The target was RraB, a ribonuclease E inhibitor from Micrococcales, or possibly one domain of it: MSNTERFNQEYAGWAPLREQRIELGDNLAAARPVEHFAYFGRKAHAKEAEAALRAAGFEVETARQGFKVALQATRPQSLSDEEVAAFLAEVIGVVEHARGSYDGWGAMTA

The starting binder was a nanobody: QVQLQESGGGLVQAGGSLRLSCAASGTIFIFTSMGWYRQAPGKQREWVAGITSRGTTNYADFVKGRFTISRDNAKNTVFLQMNSLKPEDTAVYYCNRDGYGGSSDYTPWGKGTQVTVSS

Modelled complex:
Amino acid sequence: MSNTERFNQEYAGWAPLREQRIELGDNLAAARPVEHFAYFGRKAHAKEAEAALRAAGFEVETARQGFKVALQATRPQSLSDEEVAAFLAEVIGVVEHARGSYDGWGAMTA
Amino acid sequence: QVQLQESGGGLVQAGGSLRLSCAASGTIFIFTSMGWYRQAPGKQREWVAGITSRGTTNYADFVKGRFTISRDNAKNTVFLQMNSLKPEDTAVYYCNRDGYGGSSDYTPWGKGTQVTVSS
């Protein structure tokens, strides 16, 4: 799947989730930690992505999960449509450039 | 596929306490933000509390310091300690990933756990 196809898949899912968040009382304008998830087949690829994400201001953690390296990157952001599009493009790009698989994102209700 | 099991509900008198548990499987639990939600009959499901993977918490205004969300990442479990319970807290309580954003990573709601607070 290309970077553009993964972005389109993730962003297409945002509109229904945005509506669910509003119904649950989320203040989308409020900054909150936005967490991104990815998997890597090789430790070196995870380290490359980690370095790029830290340089972009993310806090990054990695852990072994089975035969893969799992990565979580976190940065405070609001959930406007523009910010969601921007952080999806940014993180998917870094992860896939480093040969990883983007596995979605999450953010606590604020 | 994430699977969630809520437990710990029951009948309690007003002013009492309950501790809810949420066992999670099939995900990288240590990285996932988790939340508690509730739904009373005839009402919309509403967010109660959330906790990030790193332990940062947030609460709905109606909680007013009465509930505490916590997690045990080694056991893949999230908790909701509910103190000073009121009849208006009566609802089915659900856990889920807190605001998971991926189109392919939807986590179905579980059956929940009933909390009934009598006056």
């Amino acid at each position: 799947m290309s970077n553009t196809e993964r972005f389109n898949q993730e962003y297409a899912g945002w509109a229904p989730l945005r509506e669910q968040r509003i119904e649950l009382g989320d203040n989308l304008a409020a900054a909150r930690p936005v967490e991104h998830f990815a998997y890597f087949g090789r430790k070196a690829h995870a380290k490359e992505a980690e370095a790029a994400l830290r340089a972009a201001g993310f806090e990054v953690e990695t852990a072994r999960q089975g035969f893969k390296v799992a990565l979580q990157a976190t940065r405070p952001q609001s959930l406007s449509d523009e910010e969601v599009a921007a952080f999806l493009a940014e993180v998917i790009g870094v992860v896939e450039h480093a040969r990883g698989s983007y596995d979605g994102w999450g953010a606590m209700t604020a | 596929q994430v699977q969630l099991q809520e437990s710990g509900g029951g009948l309690v008198q007003a002013g009492g306490s309950l501790r809810l548990s949420c066992a999670a499987s099939g995900t990288i639990f240590i990285f996932t933000s988790m939340g508690w939600y509730r739904q009373a009959p005839g009402k919309q499901r509403e967010w109660v509390a959330g906790i990030t993977s790193r332990g940062t918490t947030n609460y709905a205004d109606f909680v007013k310091g009465r509930f505490t969300i916590s997690r045990d990442n080694a056991k893949n479990t999230v908790f909701l300690q509910m103190n000073s319970l009121k009849p208006e807290d009566t609802a089915v309580y659900y856990c889920n990933r807190d605001g998971y954003g991926g189109s392919s990573d939807y986590t179905p709601w579980g059956k929940g756990t009933q909390v009934t607070v009598s006056s």

The site spanned the target's strands, including Glu35, Phe37, Gln72 and Asp103 to Gly106, the following loop through Met108, and a helical surface around Arg21. All three of the nanobody's binding loops, CDR1 to CDR3, touched it. Numbering is sequential along each chain and follows no antibody scheme. The structures and binding outcomes are all predictions, with no experimental measurements behind them.

## Candidate 1: positions 99 and 105

Two CDR3 mutations changed glycine 99 to histidine and aspartate 105 to tyrosine. The Gly99 backbone had hydrogen-bonded to target Arg21 and Ala107, while Asp105 had no stable partner. The candidate was predicted to bind far better and became the parent sequence, the basis for further mutations.

His99 packed against target Phe37 and Gly104 and bonded to the Asp103 backbone, and Tyr105 met target Gly13. The added packing probably outweighed the loss of bonds, including those from binder Asp98 to target Thr109, though neither mutation was tested alone.

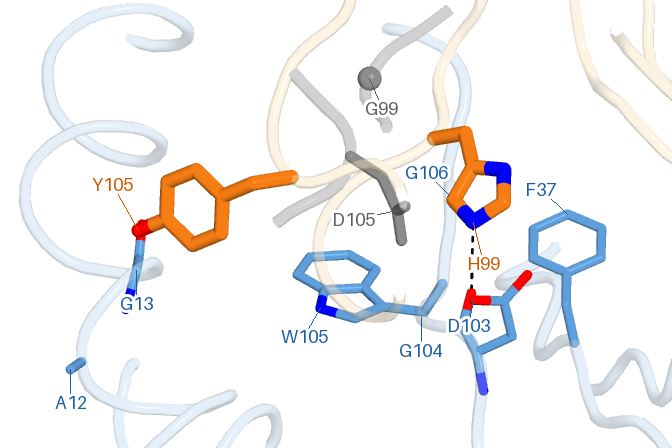
Glycine 99 to histidine and aspartate 105 to tyrosine, with the old binder laid onto the new pose, old side chains gray, new ones orange, and target residues including Gly13 and Phe37 blue. Throughout, dashed lines are the polar contacts of just the one model drawn; a bond that most other predictions lack is treated as absent in the text.

## Candidate 2: positions 50 and 101

Glycine 50 to glutamate in CDR2 was paired with glycine 101 to aspartate in CDR3. Gly50 had grazed target Met108, and Gly101 target Glu10, Asp103 and Gly104. Predicted binding was far worse, and the parent sequence was kept.

No reliable pose emerged to explain this. Crowding at position 50 was plausible, as was repulsion between Asp101 and the target's nearby acids.

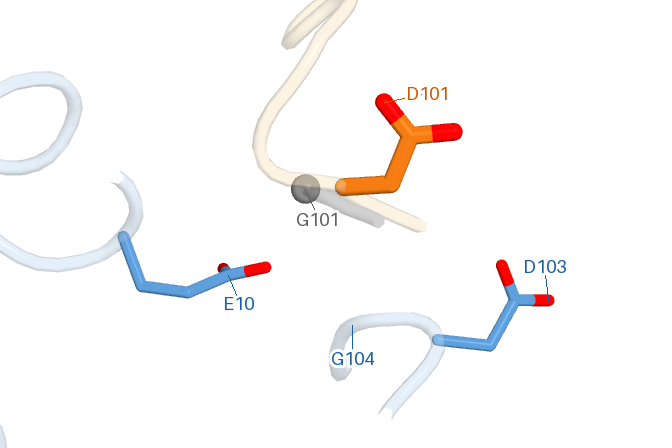
Glycine 101 to aspartate, beside target Glu10, Asp103 and Gly104.

## Candidate 3: position 98

Aspartate 98 to glutamate lengthened a CDR3 side chain that rested against target Ala107. This candidate was predicted to bind better, and the mutation was carried forward.

Glu98 kept that contact, binder Thr32 gained packing with target Phe37, and binder Tyr100 bonded to the target's Ala107 backbone. The extra methylene may have let neighboring residues settle more favorably.

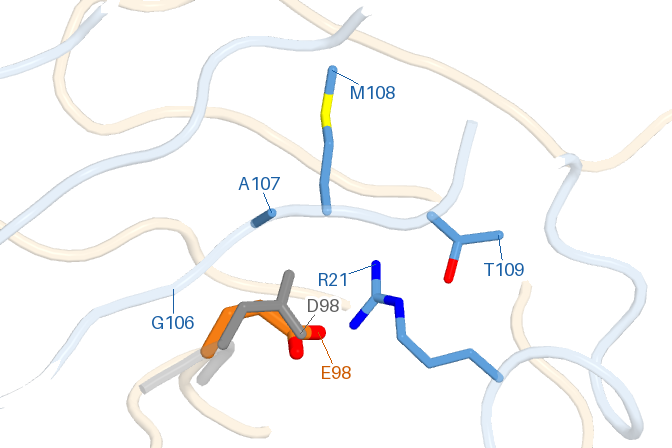
Aspartate 98 to glutamate, with target Arg21 and Ala107.

## Candidate 4: position 102

Glycine 102 to tryptophan altered a CDR3 residue whose backbone bonded to target Glu10. The mutant was expected to bind far worse and was discarded.

Trp102 retained the bond and reached target Gln9, but binder Tyr100 and Ser103 lost bonds to target Ala107 and Asp103, respectively. The loop may have depended on glycine's small size or flexibility.

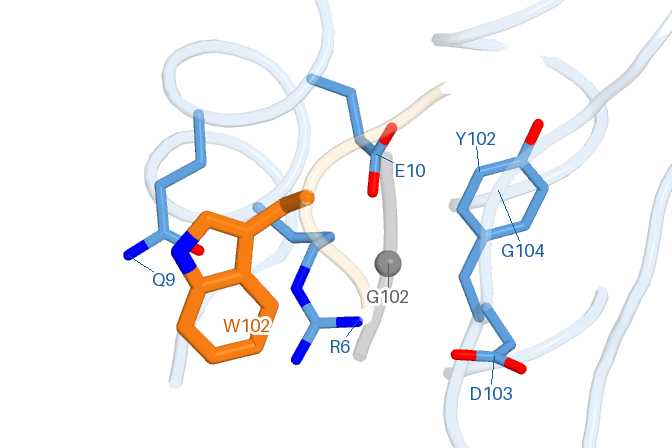
Glycine 102 to tryptophan, near target Gln9 and Glu10.

## Candidate 5: positions 31 and 99

Phenylalanine 31 to tryptophan in CDR1 accompanied histidine 99 to tyrosine. Phe31 had covered a target patch including Phe37, Ala63 and Gln72, while His99 touched target Phe37, Asp103 and Gly104. Predicted binding was about the same, so the parent sequence stood.

Trp31 covered the same patch, and Tyr99 still packed against target Phe37 and bonded to Asp103. Other aromatic rings apparently could do similar work.

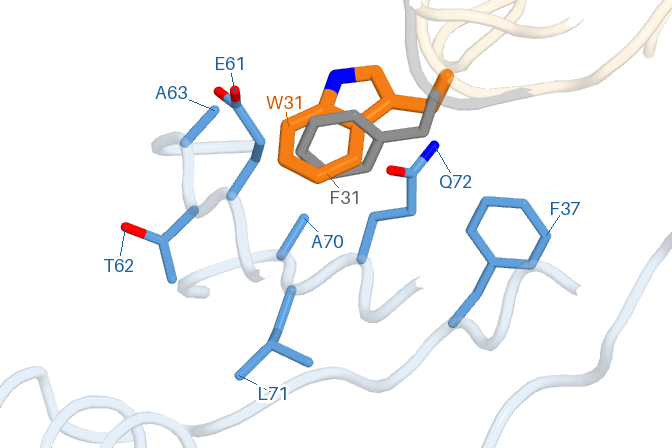
Phenylalanine 31 to tryptophan, with target Phe37, Ala63 and Gln72.

## Candidate 6: positions 31 and 99

The same two residues, both lying against target Phe37, were mutated differently: phenylalanine 31 to asparagine and histidine 99 to asparagine. The pair was predicted to bind far worse and was dropped.

Asn31 kept target Phe37 and bonded to Tyr39 but gave up the rest of its patch. Asn99 packed only against target Gly106. Lost ring packing was a likely cause, though this comparison could not assign it to either position.

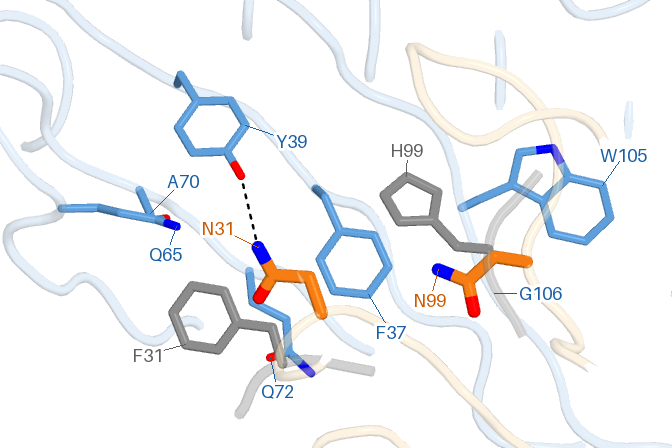
Phenylalanine 31 and histidine 99 to asparagine, with target Phe37, Tyr39 and Gly106.

## Candidate 7: positions 99 and 105

Histidine 99 to glycine was combined with tyrosine 105 to glycine. His99 had engaged target Phe37, Asp103 and Gly104, whereas Tyr105 had no lasting contact in this parent sequence. Computed binding was far worse, and neither mutation was kept.

Gly99 only skimmed the target, and binder Thr32 and Arg54 also lost contacts. Removing the histidine ring seemed the likelier cause, although it was not isolated.

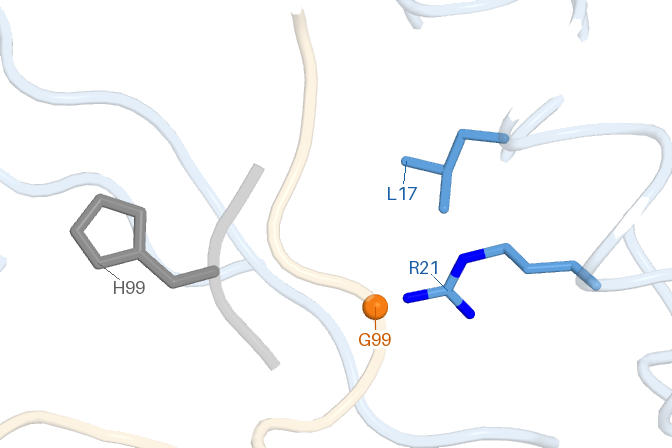
Histidine 99 to glycine, with target Leu17 and Arg21 and the old binder laid onto the new pose.

## Candidate 8: position 33

Serine 33 to threonine added a methyl group to a CDR1 residue that hydrogen-bonded to target Glu35. Predicted binding hardly changed, and serine stayed.

Thr33 preserved the bonding, presumably because it also carries a hydroxyl. It gained contact with target Met108 as binder Asn58 lost it, perhaps an even trade.

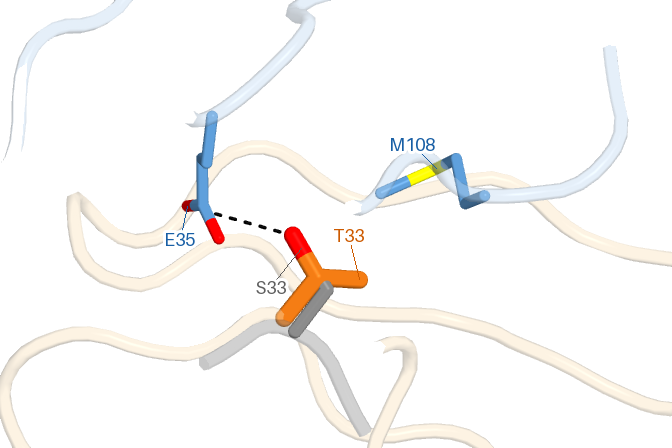
Serine 33 to threonine, beside target Glu35 and Met108.

## Candidate 9: positions 30 and 101

Isoleucine 30 to glycine in CDR1 came with glycine 101 to alanine. Ile30 had no persistent contact, and Gly101 lay just within reach of target Glu10, Asp103 and Gly104. The candidate was predicted to bind better and became the parent sequence.

Neither new residue gained contacts. However, binder Ser103 now met target Gln9 and binder Tyr105 bonded to target Glu10, while some other CDR3 contacts lapsed. The benefit may have come through loop shape, from either mutation or both.

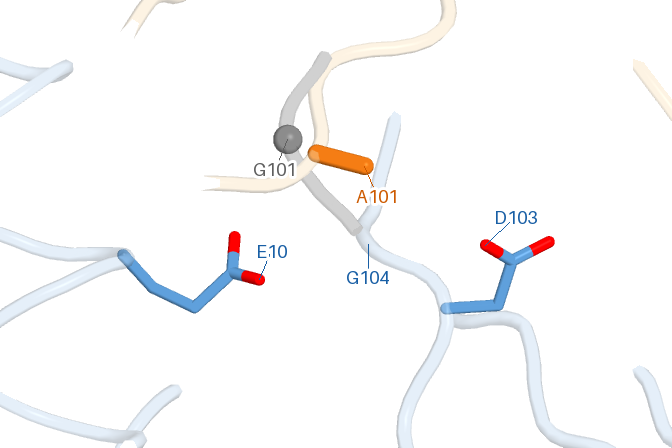
Glycine 101 to alanine, near target Glu10, Asp103 and Gly104.

## Candidate 10: positions 31 and 100

Phenylalanine 31 to asparagine was paired with tyrosine 100 to arginine. Phe31 now touched target Phe37, Ala63 and Gln72. In CDR3, Tyr100 packed against target Leu17, Trp105 and Gly106 and bonded to Arg21. Binding was predicted to be far worse, and the pair was rejected.

Asn31 made only glancing contact. Arg100 kept target Leu17 and Trp105 but lost Gly106 and Arg21. Losing the tyrosine ring may have been costly, especially with a positive charge placed near a target arginine.

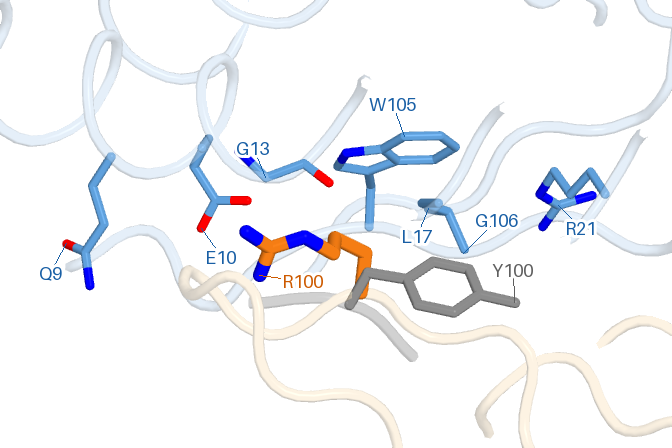
Tyrosine 100 to arginine, with target Leu17, Arg21 and Trp105.

## Candidate 11: positions 53 and 56

In CDR2, serine 53 to glutamine accompanied threonine 56 to isoleucine. Ser53 had bonded to target Glu35 and Gln72, while Thr56 brushed target Met108. This candidate was predicted to bind worse and was set aside.

Gln53 retained only its backbone bond to target Glu35, and Ile56 remained peripheral. Glutamine was probably too long to replace the serine hydroxyl, though Ile56 may also have contributed.

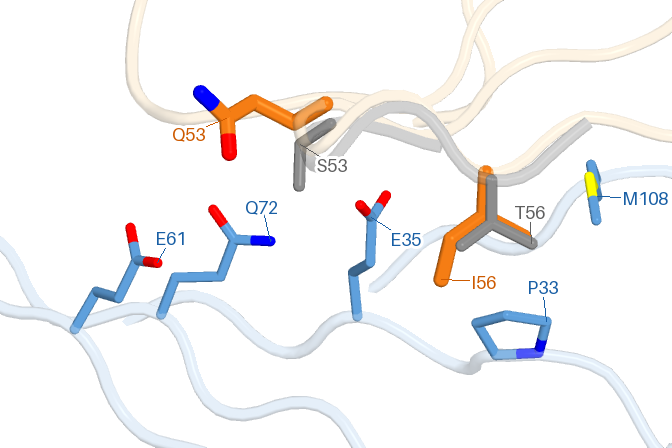
Serine 53 to glutamine and threonine 56 to isoleucine, with target Glu35, Gln72 and Met108.

## Candidate 12: positions 105 and 106

Tyrosine 105 to glycine and tyrosine 106 to glycine removed adjacent CDR3 rings. Binder Tyr105 by now contacted target Glu10, Gly13, Trp14, Leu17 and Trp105, while Tyr106 had no regular partner. Expected binding was about the same, and the parent sequence was retained.

Neither glycine held the target. Gains by binder Phe31 and Tyr100 may have compensated, or Tyr105 may have contributed less than its contacts suggested.

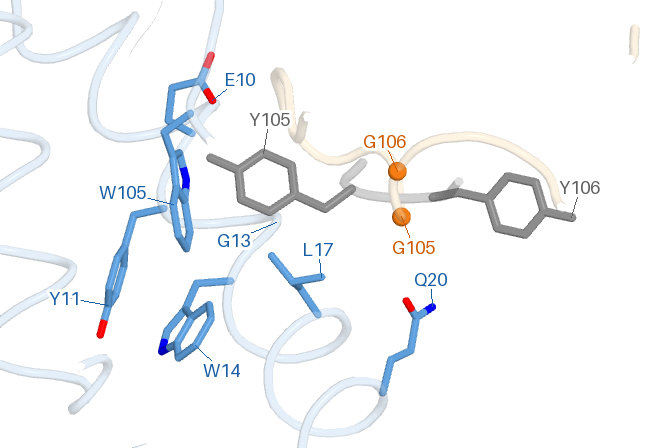
Tyrosines 105 and 106 to glycine, with target Glu10, Trp14 and Leu17.

## Candidate 13: positions 31 and 100

Phenylalanine 31 to valine and tyrosine 100 to asparagine replaced the rings lying against target Phe37 and Trp105, respectively. The candidate was predicted to bind far worse and went no further.

Val31 kept only target Phe37. Asn100 retained target Leu17 and a backbone bond to Trp105, but lost the Arg21 bond and the packing with Trp105 and Gly106. This again suggested a role for the tyrosine side chain.

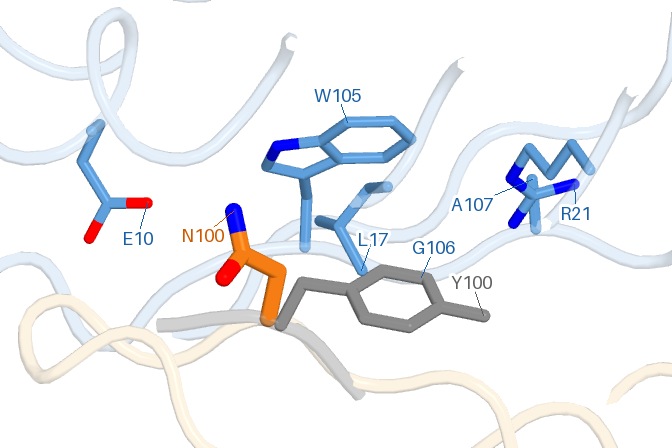
Tyrosine 100 to asparagine, with target Leu17, Arg21 and Trp105.

## Candidate 14: position 98

Glutamate 98 to glutamine neutralized a residue that packed against target Ala107 and, in this parent sequence, formed a salt bridge with target Arg21. Predicted binding was worse, so glutamate remained.

Gln98 kept the packing without the salt bridge. Because the two side chains are similar in size, charge was the likely difference.

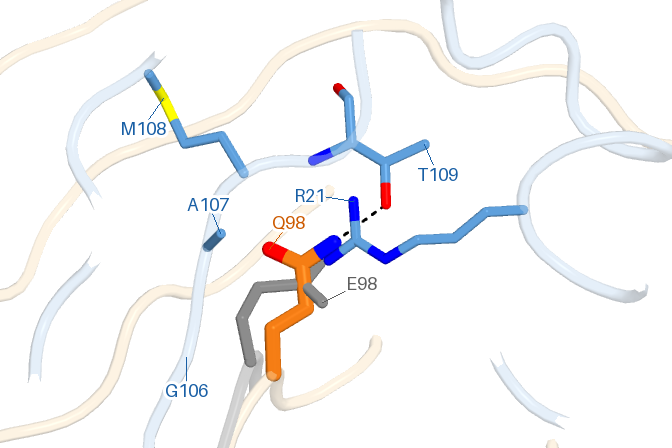
Glutamate 98 to glutamine, beside target Arg21 and Ala107.

## Candidate 15: positions 51 and 98

Isoleucine 51 to methionine in CDR2 joined glutamate 98 to histidine. Ile51 had grazed target Met108, and Glu98 had paired with target Arg21. The mutant was computed to bind worse and was not adopted.

Met51 stayed marginal. His98 touched target Ala107 and Met108 but formed no salt bridge, consistent with a preference for an acid here.

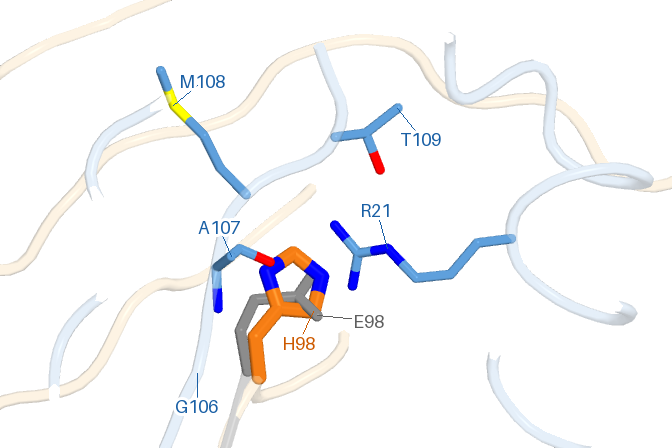
Glutamate 98 to histidine, with target Arg21, Ala107 and Met108.

## Candidate 16: positions 58 and 102

Asparagine 58 to phenylalanine in CDR2 was combined with glycine 102 to histidine. Asn58 had rested on target Met108, and the Gly102 backbone had bonded to target Glu10. Modelled binding was far worse, leaving the parent sequence in place.

Phe58 added target Pro33, but binder Thr52 lost target Met108. His102 exchanged the backbone bond for contact with target Gln9. As with tryptophan, bulk at position 102 may have disturbed the loop, although Phe58 could have shared responsibility.

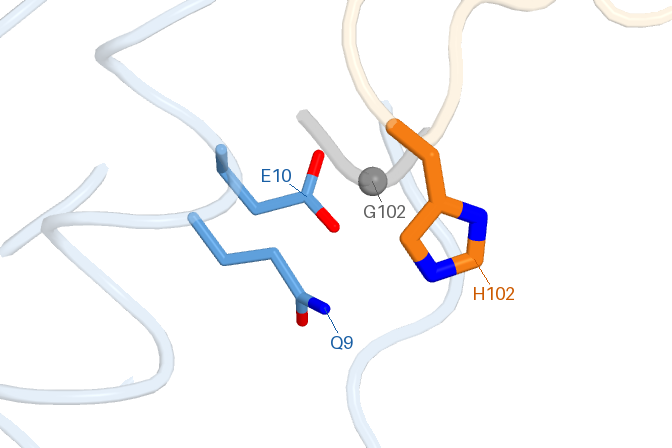
Glycine 102 to histidine, near target Gln9 and Glu10.

## Candidate 17: position 50

Glycine 50 to leucine placed a side chain where the binder had only brushed target Met108. It was predicted to bind far worse, and glycine was kept.

Leu50 packed against target Met108, but binder Thr52 lost target Pro33 and Met108, and framework Trp47 lost its backbone bond to target Leu24. There seemed to be little room here, which also fitted the earlier glutamate result.

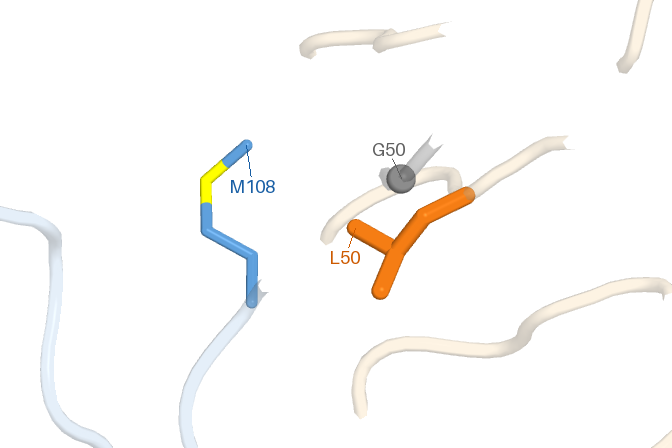
Glycine 50 to leucine, beside target Met108.

## Candidate 18: position 31

Phenylalanine 31 to asparagine was tested alone. Phe31 had packed against target Phe37 and Ala63 and made a backbone bond to Gln72. Predicted binding was essentially unchanged, and the parent sequence stood.

Asn31 merely grazed target Gln72, so the ring appeared dispensable in this background. The large loss in candidate 10 therefore pointed to the replacement of Tyr100.

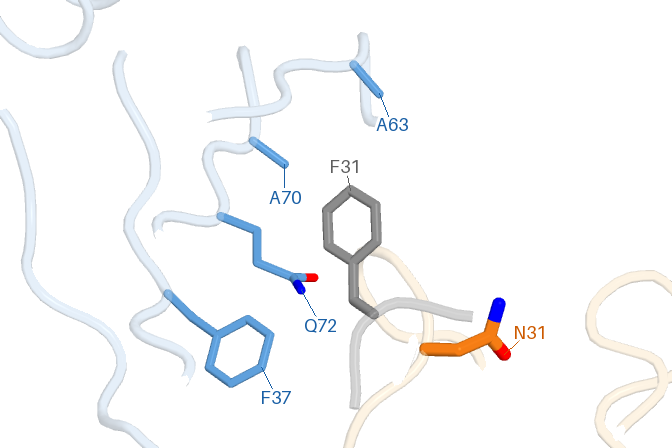
Phenylalanine 31 to asparagine, with target Phe37, Ala63 and Gln72.

## The resulting design

The best design overall was candidate 9: QVQLQESGGGLVQAGGSLRLSCAASGTIFGFTSMGWYRQAPGKQREWVAGITSRGTTNYADFVKGRFTISRDNAKNTVFLQMNSLKPEDTAVYYCNREHYAGSSYYTPWGKGTQVTVSS

It carried Gly30, Glu98, His99, Ala101 and Tyr105, and was predicted to bind far better than the starting nanobody, with a confidently modelled interface.

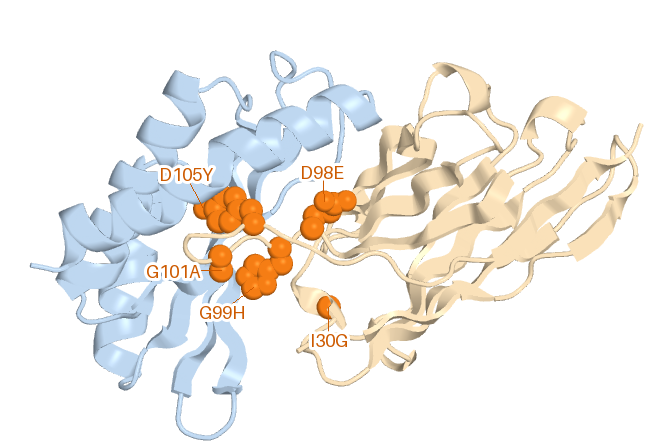
The final complex, with the target pale blue, the binder pale orange and side chains that differ from the start as orange spheres.

The predictions favored an interface centered on CDR3: glutamate at 98 to pair with target Arg21, a hydrogen-bonding ring at 99 against target Phe37 and Asp103, and tyrosine at 100 against target Leu17 and Trp105. Small hydroxyl side chains at binder positions 33 and 53 suited target Glu35. The rings at binder positions 31 and 105 were replaceable in the final background despite their contacts.

The predictions disfavored bulk at binder positions 50 and 102 and loss of the charge at 98. On the less direct evidence of paired mutations, they also argued against removing the rings at 99 and 100, lengthening residue 53, or placing an acid at 101 beside the target's Glu10 and Asp103.